Scientist: Which surface does our nanobody cover on its target, the small subunit of the glycerol dehydratase reactivation factor from Thermincola?

The target is: MNMEQELERRPVISLLRPRGLDADRKFSKLVSAIKAGMEEESVPWLEGEEEGALSAAELALRGARQSRLGVGIGIDPACSIAVYFNRGENSEPLFLLSADWASEKVARLVGTNAARLVKKIPFKDLAGLGHKQ

The starting binder is: QVQLQESGGGLVQAGSSLRLACAATGSIFYVGQMGWYRQAPGKQRGMVAIILRSGRSTYADSVKGRFTISRDNAKNTVYLQMNSLKPEDTATYYCHALIQNEEEIYLFDSEYWGQGTQVTVSS

Structure prediction before any mutation:
């Protein structure tokens, strides 16, 4: 299946990740958690792999530009996570979380809030749920 | 504002070593992960190495065993020791950091890039 053709056909959030990390347990668990967050909010998504280890922000921007919903999520090889909302004017990610803070709970909240962005409903509070230093 | 100041780089022969450094300066509340990306002509920018504040490191497969990333948290500085350099390592190397520049209610980082430093490895 051509991901580019599917993204043009369906309004989905685009989740982009690097190729070749399927055996990395932490990486795989975080990707699954992001997906679970979007599933709980009933917003569809497609996952794509990118060659070259782009930054999480670069992956998220590419995803947002490919998505009919204008929302992209990127995760890099160190497990930092970014969300972009492509409105044409914004050059920075909406959310950018260093791998220092990445956990399954936080990753799930990222997926939830990406979906809530699409639905235009209030975000869940990332700062209040154990992200504190 | 925040700046990433790179040093190092240059032209060296294959098999040589080189050390890059990058310091984050300016209005900084907290520096999270730091790292190095590289871009050769005609290729996409790709991760070389990332180091977390804890010291945990992630490397691209192509540089494992030859490159070592380290950091000095007191100086907000990241280093890349590059040993056994190959012509394939020729690229512009960019410093990368995720930084909170002010204390905020939400713990969201901003992304910063250095201007890049050229590393050229001749055979």
């Amino acid at each position: 299946m051509n991901m580019e053709q599917e993204l043009e056909r369906r309004p989905v959030i685009s989740l982009l990740r690097p190729r070749g990390l399927d055996a990395d347990r932490k990486f795989s668990k975080l990707v699954s958690a992001i997906k679970a967050g979007m599933e709980e909010e009933s917003v569809p998504w497609l996952e794509g792999e990118e060659e070259g280890a782009l930054s999480a922000a670069e992956l998220a921007l590419r995803g947002a530009r490919q998505s009919r919903l204008g929302v992209g999520i990127g995760i890099d090889p160190a497990c930092s996570i970014a969300v972009y909302f492509n409105r044409g004017e914004n050059s920075e990610p909406l959310f950018l979380l260093s791998a220092d803070w990445a956990s399954e709970k936080v990753a799930r909240l990222v997926g939830t809030n990406a979906a809530r962005l699409v639905k235009k409903i209030p975000f869940k509070d990332l700062a209040g749920l154990g992200h504190k230093q | 504002q925040v700046q990433l100041q790179e040093s190092g780089g240059g032209l060296v022969q294959a098999g040589s070593s080189l050390r890059l450094a990058c310091a984050a300066t300016g209005s900084i509340f907290y520096v999270g992960q730091m790292g190095w990306y590289r871009q050769a002509p005609g290729k996409q920018r790709g991760m070389v190495a990332i180091i977390l504040r804890s010291g945990r490191s992630t490397y691209a497969d192509s540089v494992k065993g030859r490159f070592t990333i380290s950091r000095d948290n007191a100086k907000n500085t990241v280093y890349l020791q590059m040993n056994s350099l190959k012509p394939e390592d020729t690229a512009t190397y960019y410093c990368h950091a995720l930084i909170q520049n002010e204390e905020e209610i939400y713990l969201f980082d901003s992304e910063y890039w250095g201007q890049g430093t050229q590393v050229t490895v001749s055979s």

Colleague: It covers a strand containing target Phe95 and Leu96, the following helix with Asp100 and Trp101, and loops around Ser55 and Pro77. All three CDR loops take part, along with some framework. Every structure and binding effect here is predicted, and none is measured. Numbering is sequential along each chain, with no antibody scheme. Each round starts from the best design so far, the parent.

Scientist: Is the F108I variant worse at binding than the parent?

Colleague: Yes, it's predicted to be worse. Phe108 in CDR3 rests against target Phe95, whereas isoleucine only grazes that strand. Contacts appear elsewhere, but they apparently don't make up for losing the broad aromatic ring.

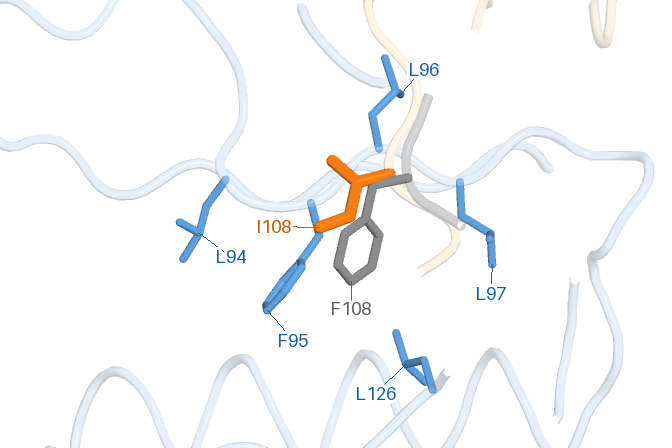
F108I beside target Leu94, Phe95 and Leu96, with the old side chain gray, the new one orange and target residues blue. Here and below, any dashes link polar atoms that lie close in one sampled model; the description keeps to bonds found in a majority of the models.

Scientist: Is R53Y expected to increase affinity for the target?

Colleague: No, a large decrease is expected. Arg53 in CDR2 hydrogen-bonds to target Asp100, while the variant can't be placed reliably. That bond uses the binder's backbone, which tyrosine also has, so the contact doesn't explain the loss.

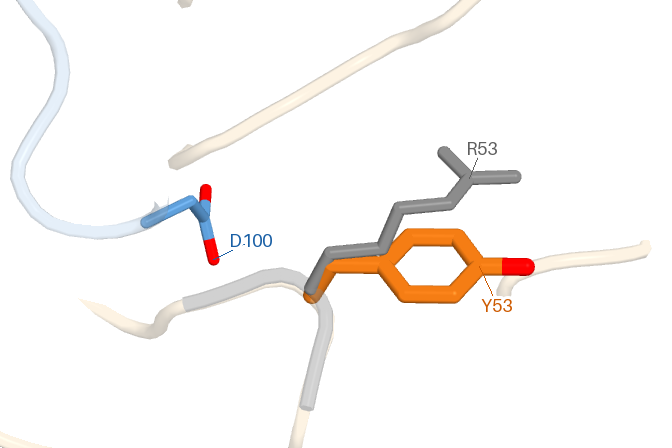
R53Y beside target Asp100.

Scientist: If the E111R variant were built, would it beat the parent?

Colleague: Probably not; it's predicted to fall far short. Glu111 in CDR3 hydrogen-bonds to target Ser55, and with arginine no convincing complex forms. Replacing a negative hydrogen-bond acceptor with a longer, positive donor may spoil that pairing.

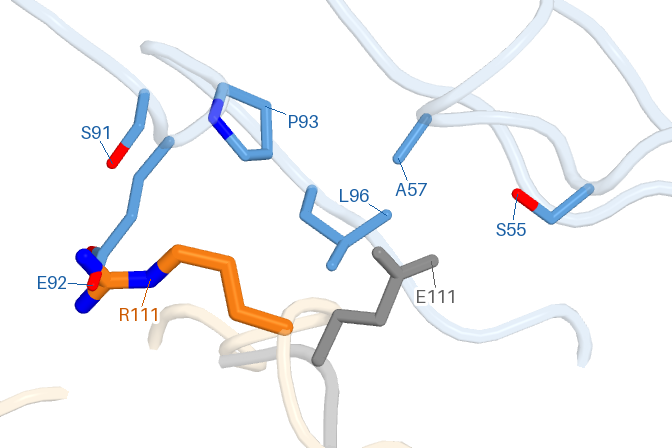
E111R laid onto the parent's pose, near target Ser55, Ala57 and Glu92.

Scientist: Do Y30L, D109M and E111I together favour binding or disfavour it?

Colleague: They strongly disfavour it in the prediction. In the parent, Tyr30 of CDR1 leans on target Trp101, while Asp109 and Glu111 of CDR3 hydrogen-bond to the target's Ser98 backbone and Ser55, respectively. The variant gives up a ring and both carboxylates, and its placement is uncertain. No single mutation can take the blame.

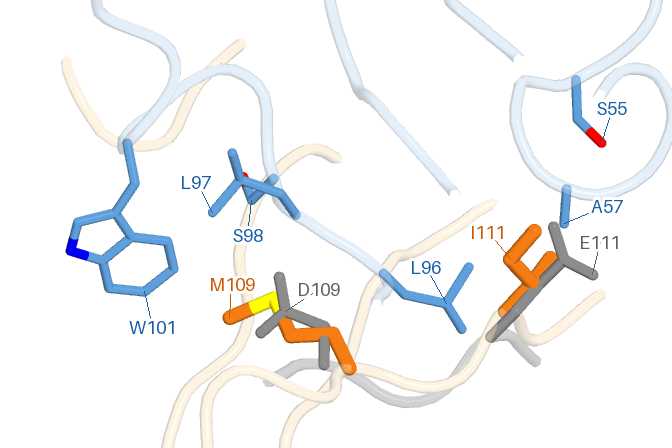
D109M and E111I near target Ser55, Leu96, Ser98 and Trp101.

Scientist: Does T58N strengthen or weaken the complex?

Colleague: It greatly weakens the modelled complex. Thr58 in CDR2 sits against target Pro77, and the variant finds no dependable binding position. Asparagine's polar amide is probably a poor partner for the nonpolar proline ring.

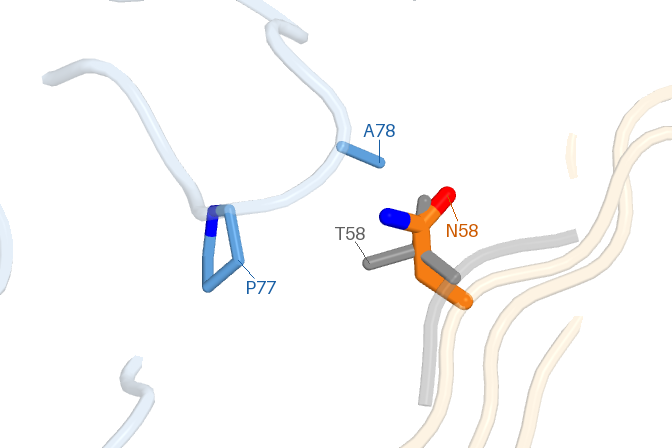
T58N beside target Pro77 and Ala78.

Scientist: Is I105P worse at binding than the parent?

Colleague: Yes, it's computed to be worse. Ile105 in CDR3 brushes target Ala127, while proline makes no lasting contact. Elsewhere, binder Leu52 loses its packing against target Asp100, though binder Gln33 gains a hydrogen bond to target Asp76. Proline's rigid backbone may alter the loop's shape.

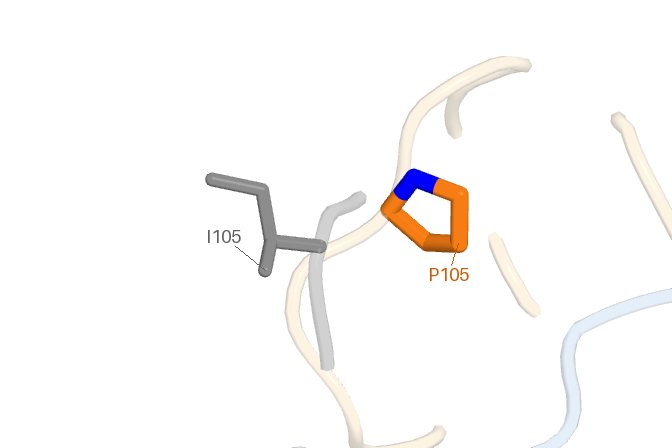
I105P with the parent laid onto the new pose and no target residue close enough to draw.

Scientist: Should L107V, F108M and S110L together raise affinity?

Colleague: No, a steep drop is expected. In the parent's CDR3, Leu107 meets target His131, Phe108 meets target Phe95, and Ser110 skims target Leu96. The variant has no trustworthy placement. Losing the ring at 108 could contribute, as with F108I, but this round doesn't separate the mutations.

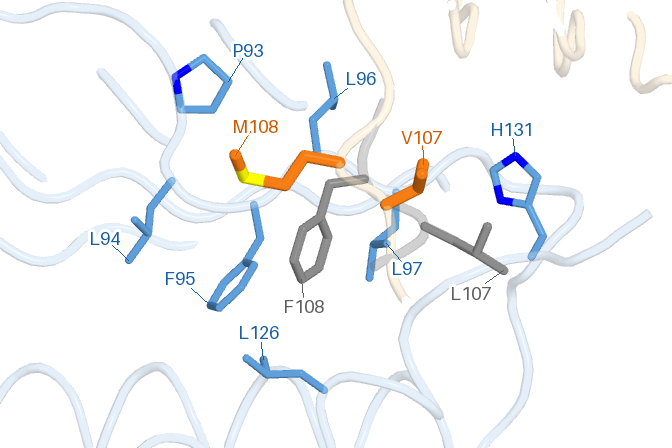
L107V and F108M near target Phe95, Leu96 and His131.

Scientist: Would I105M, if built, outdo the parent?

Colleague: Probably not; they're predicted to be about even. Methionine loses the faint CDR3 contact with target Ala127, just as proline does. That suggests the contact is dispensable and proline's penalty has another cause.

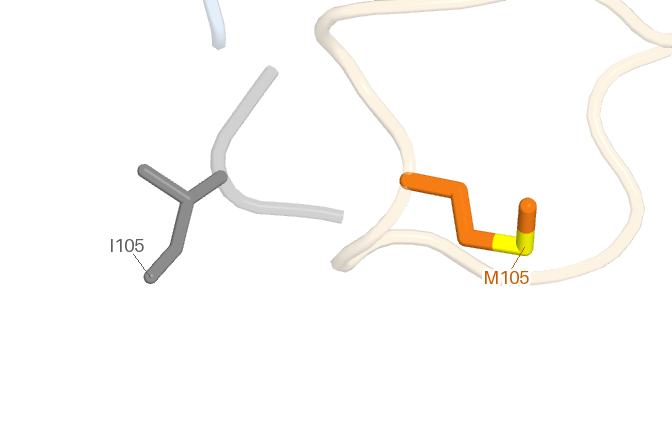
I105M with the parent laid onto the new pose and no target residue near enough to show.

Scientist: Does G32A favour binding or disfavour it?

Colleague: It's predicted to disfavour it. Like Gly32 in CDR1, alanine lightly touches target Ser98 and Asp100. However, binder Tyr30 comes off target Trp101, and binder Gln33 and Arg53 lose their backbone hydrogen bonds to target Asp100. Even a methyl group seems to disturb how the loops sit.

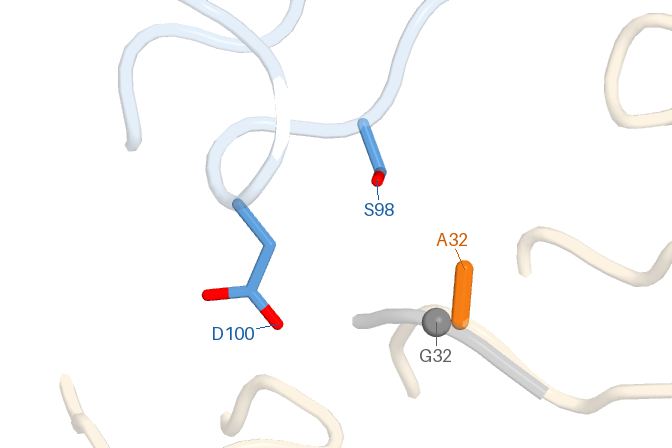
G32A beside target Ser98 and Asp100.

Scientist: Does F108P strengthen or weaken the complex?

Colleague: It's computed to weaken it severely. The ring that meets target Phe95 is gone, and no reliable arrangement emerges. Proline may also distort CDR3 just where binder Asp109 pairs its backbone with that of target Leu96.

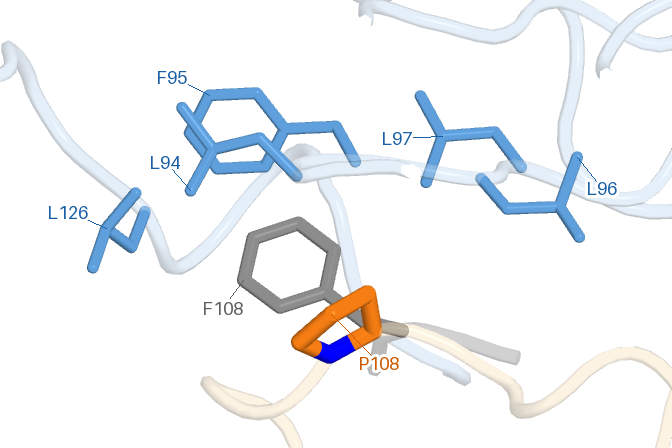
F108P near target Leu94, Phe95 and Leu96.

Scientist: Is L52N a worse binder than the parent?

Colleague: Yes, far worse by prediction. Leu52 in CDR2 lies against target Ala99 and Asp100, and the variant's position is unresolved. Asparagine is fairly similar in shape but polar, so this patch of helix probably prefers a hydrophobic cover.

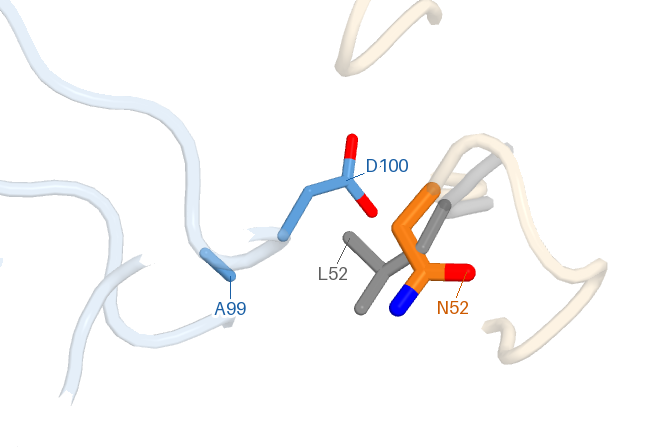
L52N beside target Ala99 and Asp100.

Scientist: Are L52S, S110Y and E111L expected to increase affinity?

Colleague: No, a large decrease is expected. They remove the CDR2 leucine covering target Ala99 and Asp100, add CDR3 bulk near target Leu96, and remove the carboxylate bonded to target Ser55. No credible complex results, and any of them could be responsible.

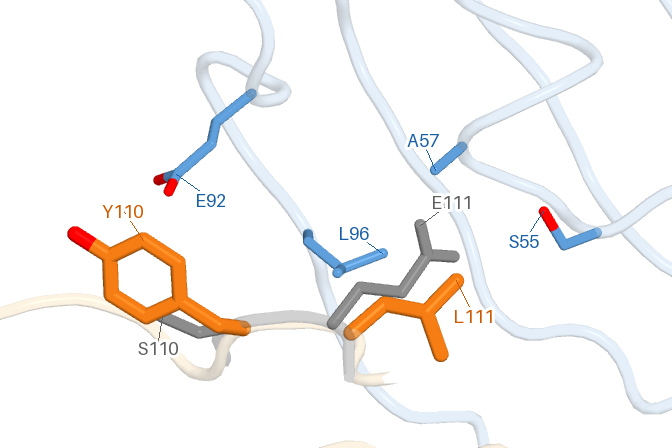
E111L and S110Y laid onto the parent's pose, near target Ser55, Glu92 and Leu96.

Scientist: Assuming Q100R were built, would it beat the parent?

Colleague: Most likely, yes; it's predicted to bind better and becomes the parent. Gln100 in CDR3 hardly reaches target Trp101. Arginine lies against target Trp101 and Gly130 and hydrogen-bonds to the backbone of target Leu129 and Gly130. Its length and donor-rich tip plausibly suit those backbone carbonyls. Binder Asp109 also gains a hydrogen bond to target Trp101.

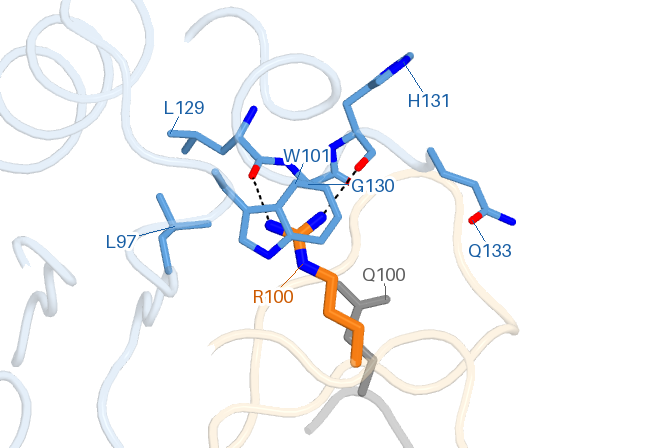
Q100R near target Trp101, Leu129 and Gly130.

Scientist: Does T58V favour binding or disfavour it?

Colleague: It favours predicted binding, so it's carried forward with Q100R. Both side chains at this CDR2 position contact target Pro77 and Ala78. Valine keeps threonine's branched shape but swaps the hydroxyl for a methyl, which likely suits this nonpolar patch and fits asparagine's poor showing. Binder Gln33 also trades its packing against target Ser98 for hydrogen bonds to target Asp76 and Ser98.

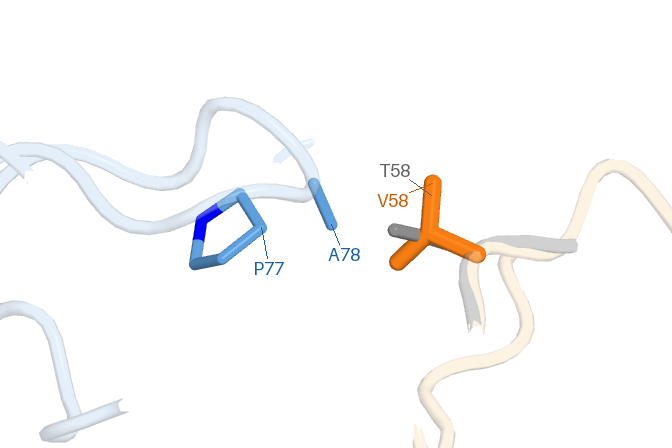
T58V beside target Pro77 and Ala78.

Scientist: Do G32K, S54T and L107I strengthen or weaken the complex?

Colleague: They weaken the modelled complex sharply. Lys32 in CDR1 presses on target Ser98, and Ile107 in CDR3 on target Phe95, Leu129 and Gly130, both replacing glancing contacts. Thr54 in CDR2 loses serine's light touch on target Asp100. Meanwhile binder Tyr30 leaves target Trp101, and binder Gln33 loses its bonds to target Asp76 and Ser98. Disturbing CDR1 may outweigh the new packing, though the mutations aren't separated here.

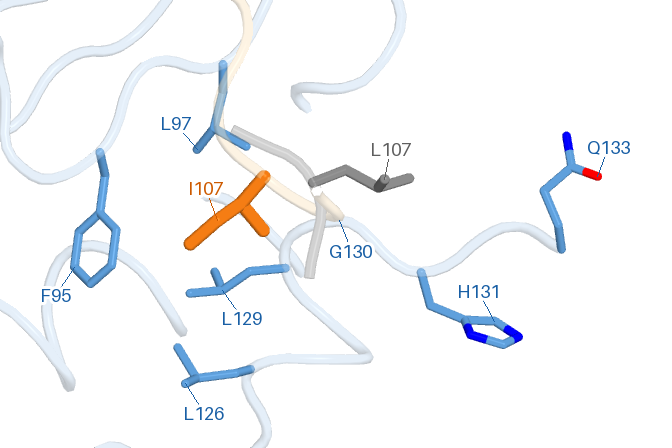
L107I near target Phe95, Leu129 and Gly130.

Scientist: Is G32R worse at binding than the parent?

Colleague: Yes, it's predicted to be much worse. Arginine reaches further than glycine, contacting target Ser98 and Trp101 and hydrogen-bonding to the backbone of target Lys132. Yet binder Tyr30 and Gln33 suffer the same losses as in the previous round. Every variant replacing Gly32 parts binder Tyr30 from target Trp101, suggesting that a side chain here displaces its neighbours.

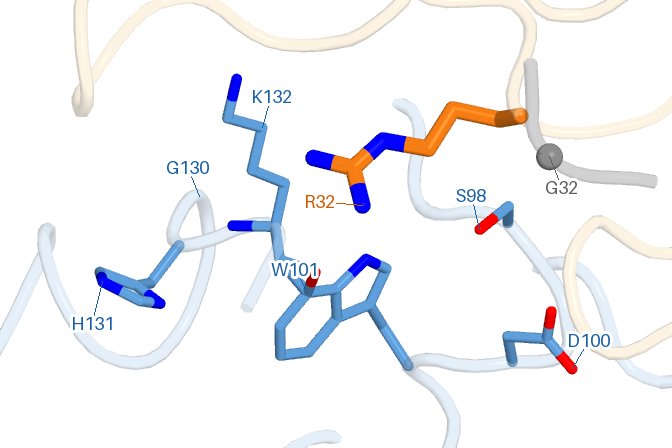
G32R near target Ser98, Trp101 and Lys132.

Scientist: Are R53H, L107G and D109F expected to increase affinity?

Colleague: Yes, an increase is expected, and all three join the parent. His53 in CDR2 keeps the backbone bond to target Asp100, and position 107 in CDR3 remains marginal as glycine. Phe109 keeps the backbone pairing with target Leu96, but exchanges aspartate's side-chain hydrogen bonds for wider packing across target Leu96, Leu97, Ser98 and Trp101. Hydrogen bonds from CDR1 and CDR2 also rearrange. Burying the ring is a plausible cause, but no variant isolates it.

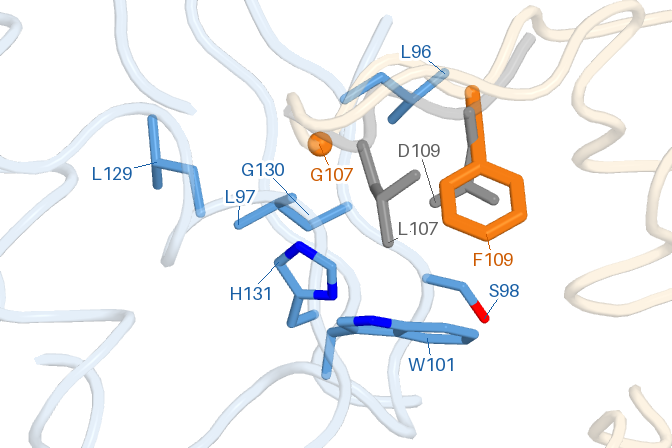
D109F and L107G near target Leu96, Leu97, Ser98, Trp101 and Gly130.

Scientist: If S54A were built, would it beat the parent?

Colleague: Probably not; they're computed to be about level, so the parent stays. Alanine in CDR2 keeps serine's backbone bond to target Asp100 but loses the side-chain bond, and binder His53 loses its own bond there. Those lost bonds apparently add little.

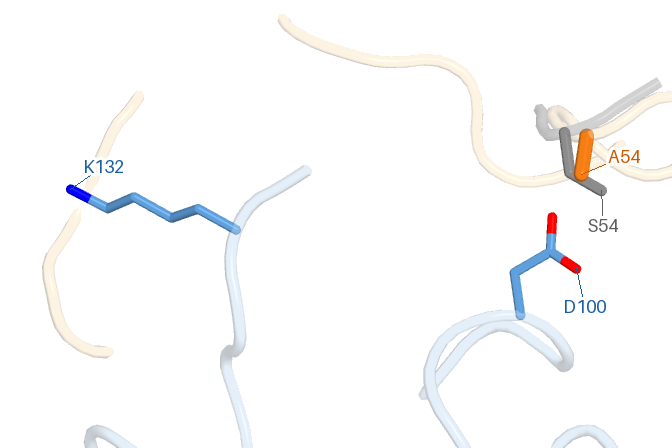
S54A near target Asp100 and Lys132.

Scientist: Which design is best overall?

Colleague: The one carrying R53H, T58V, Q100R, L107G and D109F. It's predicted to bind far better than the start, with a confidently modelled interface.

Its sequence is: QVQLQESGGGLVQAGSSLRLACAATGSIFYVGQMGWYRQAPGKQRGMVAIILHSGRSVYADSVKGRFTISRDNAKNTVYLQMNSLKPEDTATYYCHALIRNEEEIYGFFSEYWGQGTQVTVSS

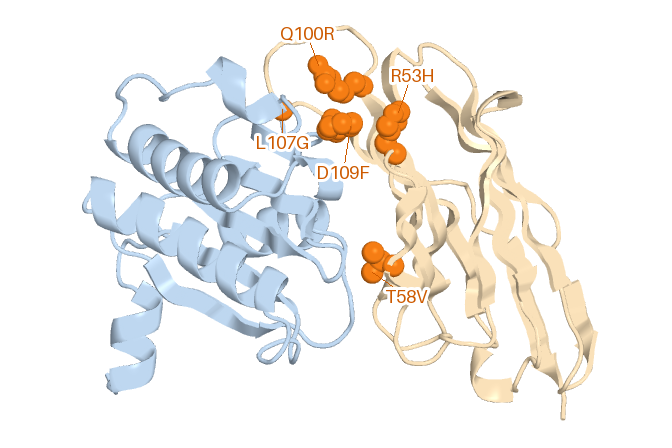
The whole final complex, with the target pale blue, the binder pale orange and side chains that differ from the start as orange spheres.

Scientist: What does this target want from a binder?

Colleague: The predictions favour a CDR3 that pairs its backbone with target Leu96 and offers an aromatic ring at 108 to target Phe95. They favour a long hydrogen-bond donor at binder position 100, reaching past target Trp101, and hydrophobic side chains in CDR2: leucine at 52 and valine at 58. Phenylalanine fits at 109, at least alongside R53H and L107G. Binder Glu111 appears worth keeping for target Ser55, a residue also met by framework Tyr37 and Trp113, which remain untested.

The predictions disfavour replacing binder Gly32, and they disfavour asparagine at 52 or 58, tyrosine at 53, arginine at 111, and proline at 105 or 108. Added contacts alone aren't enough, so judge a mutation also by what happens to its neighbours.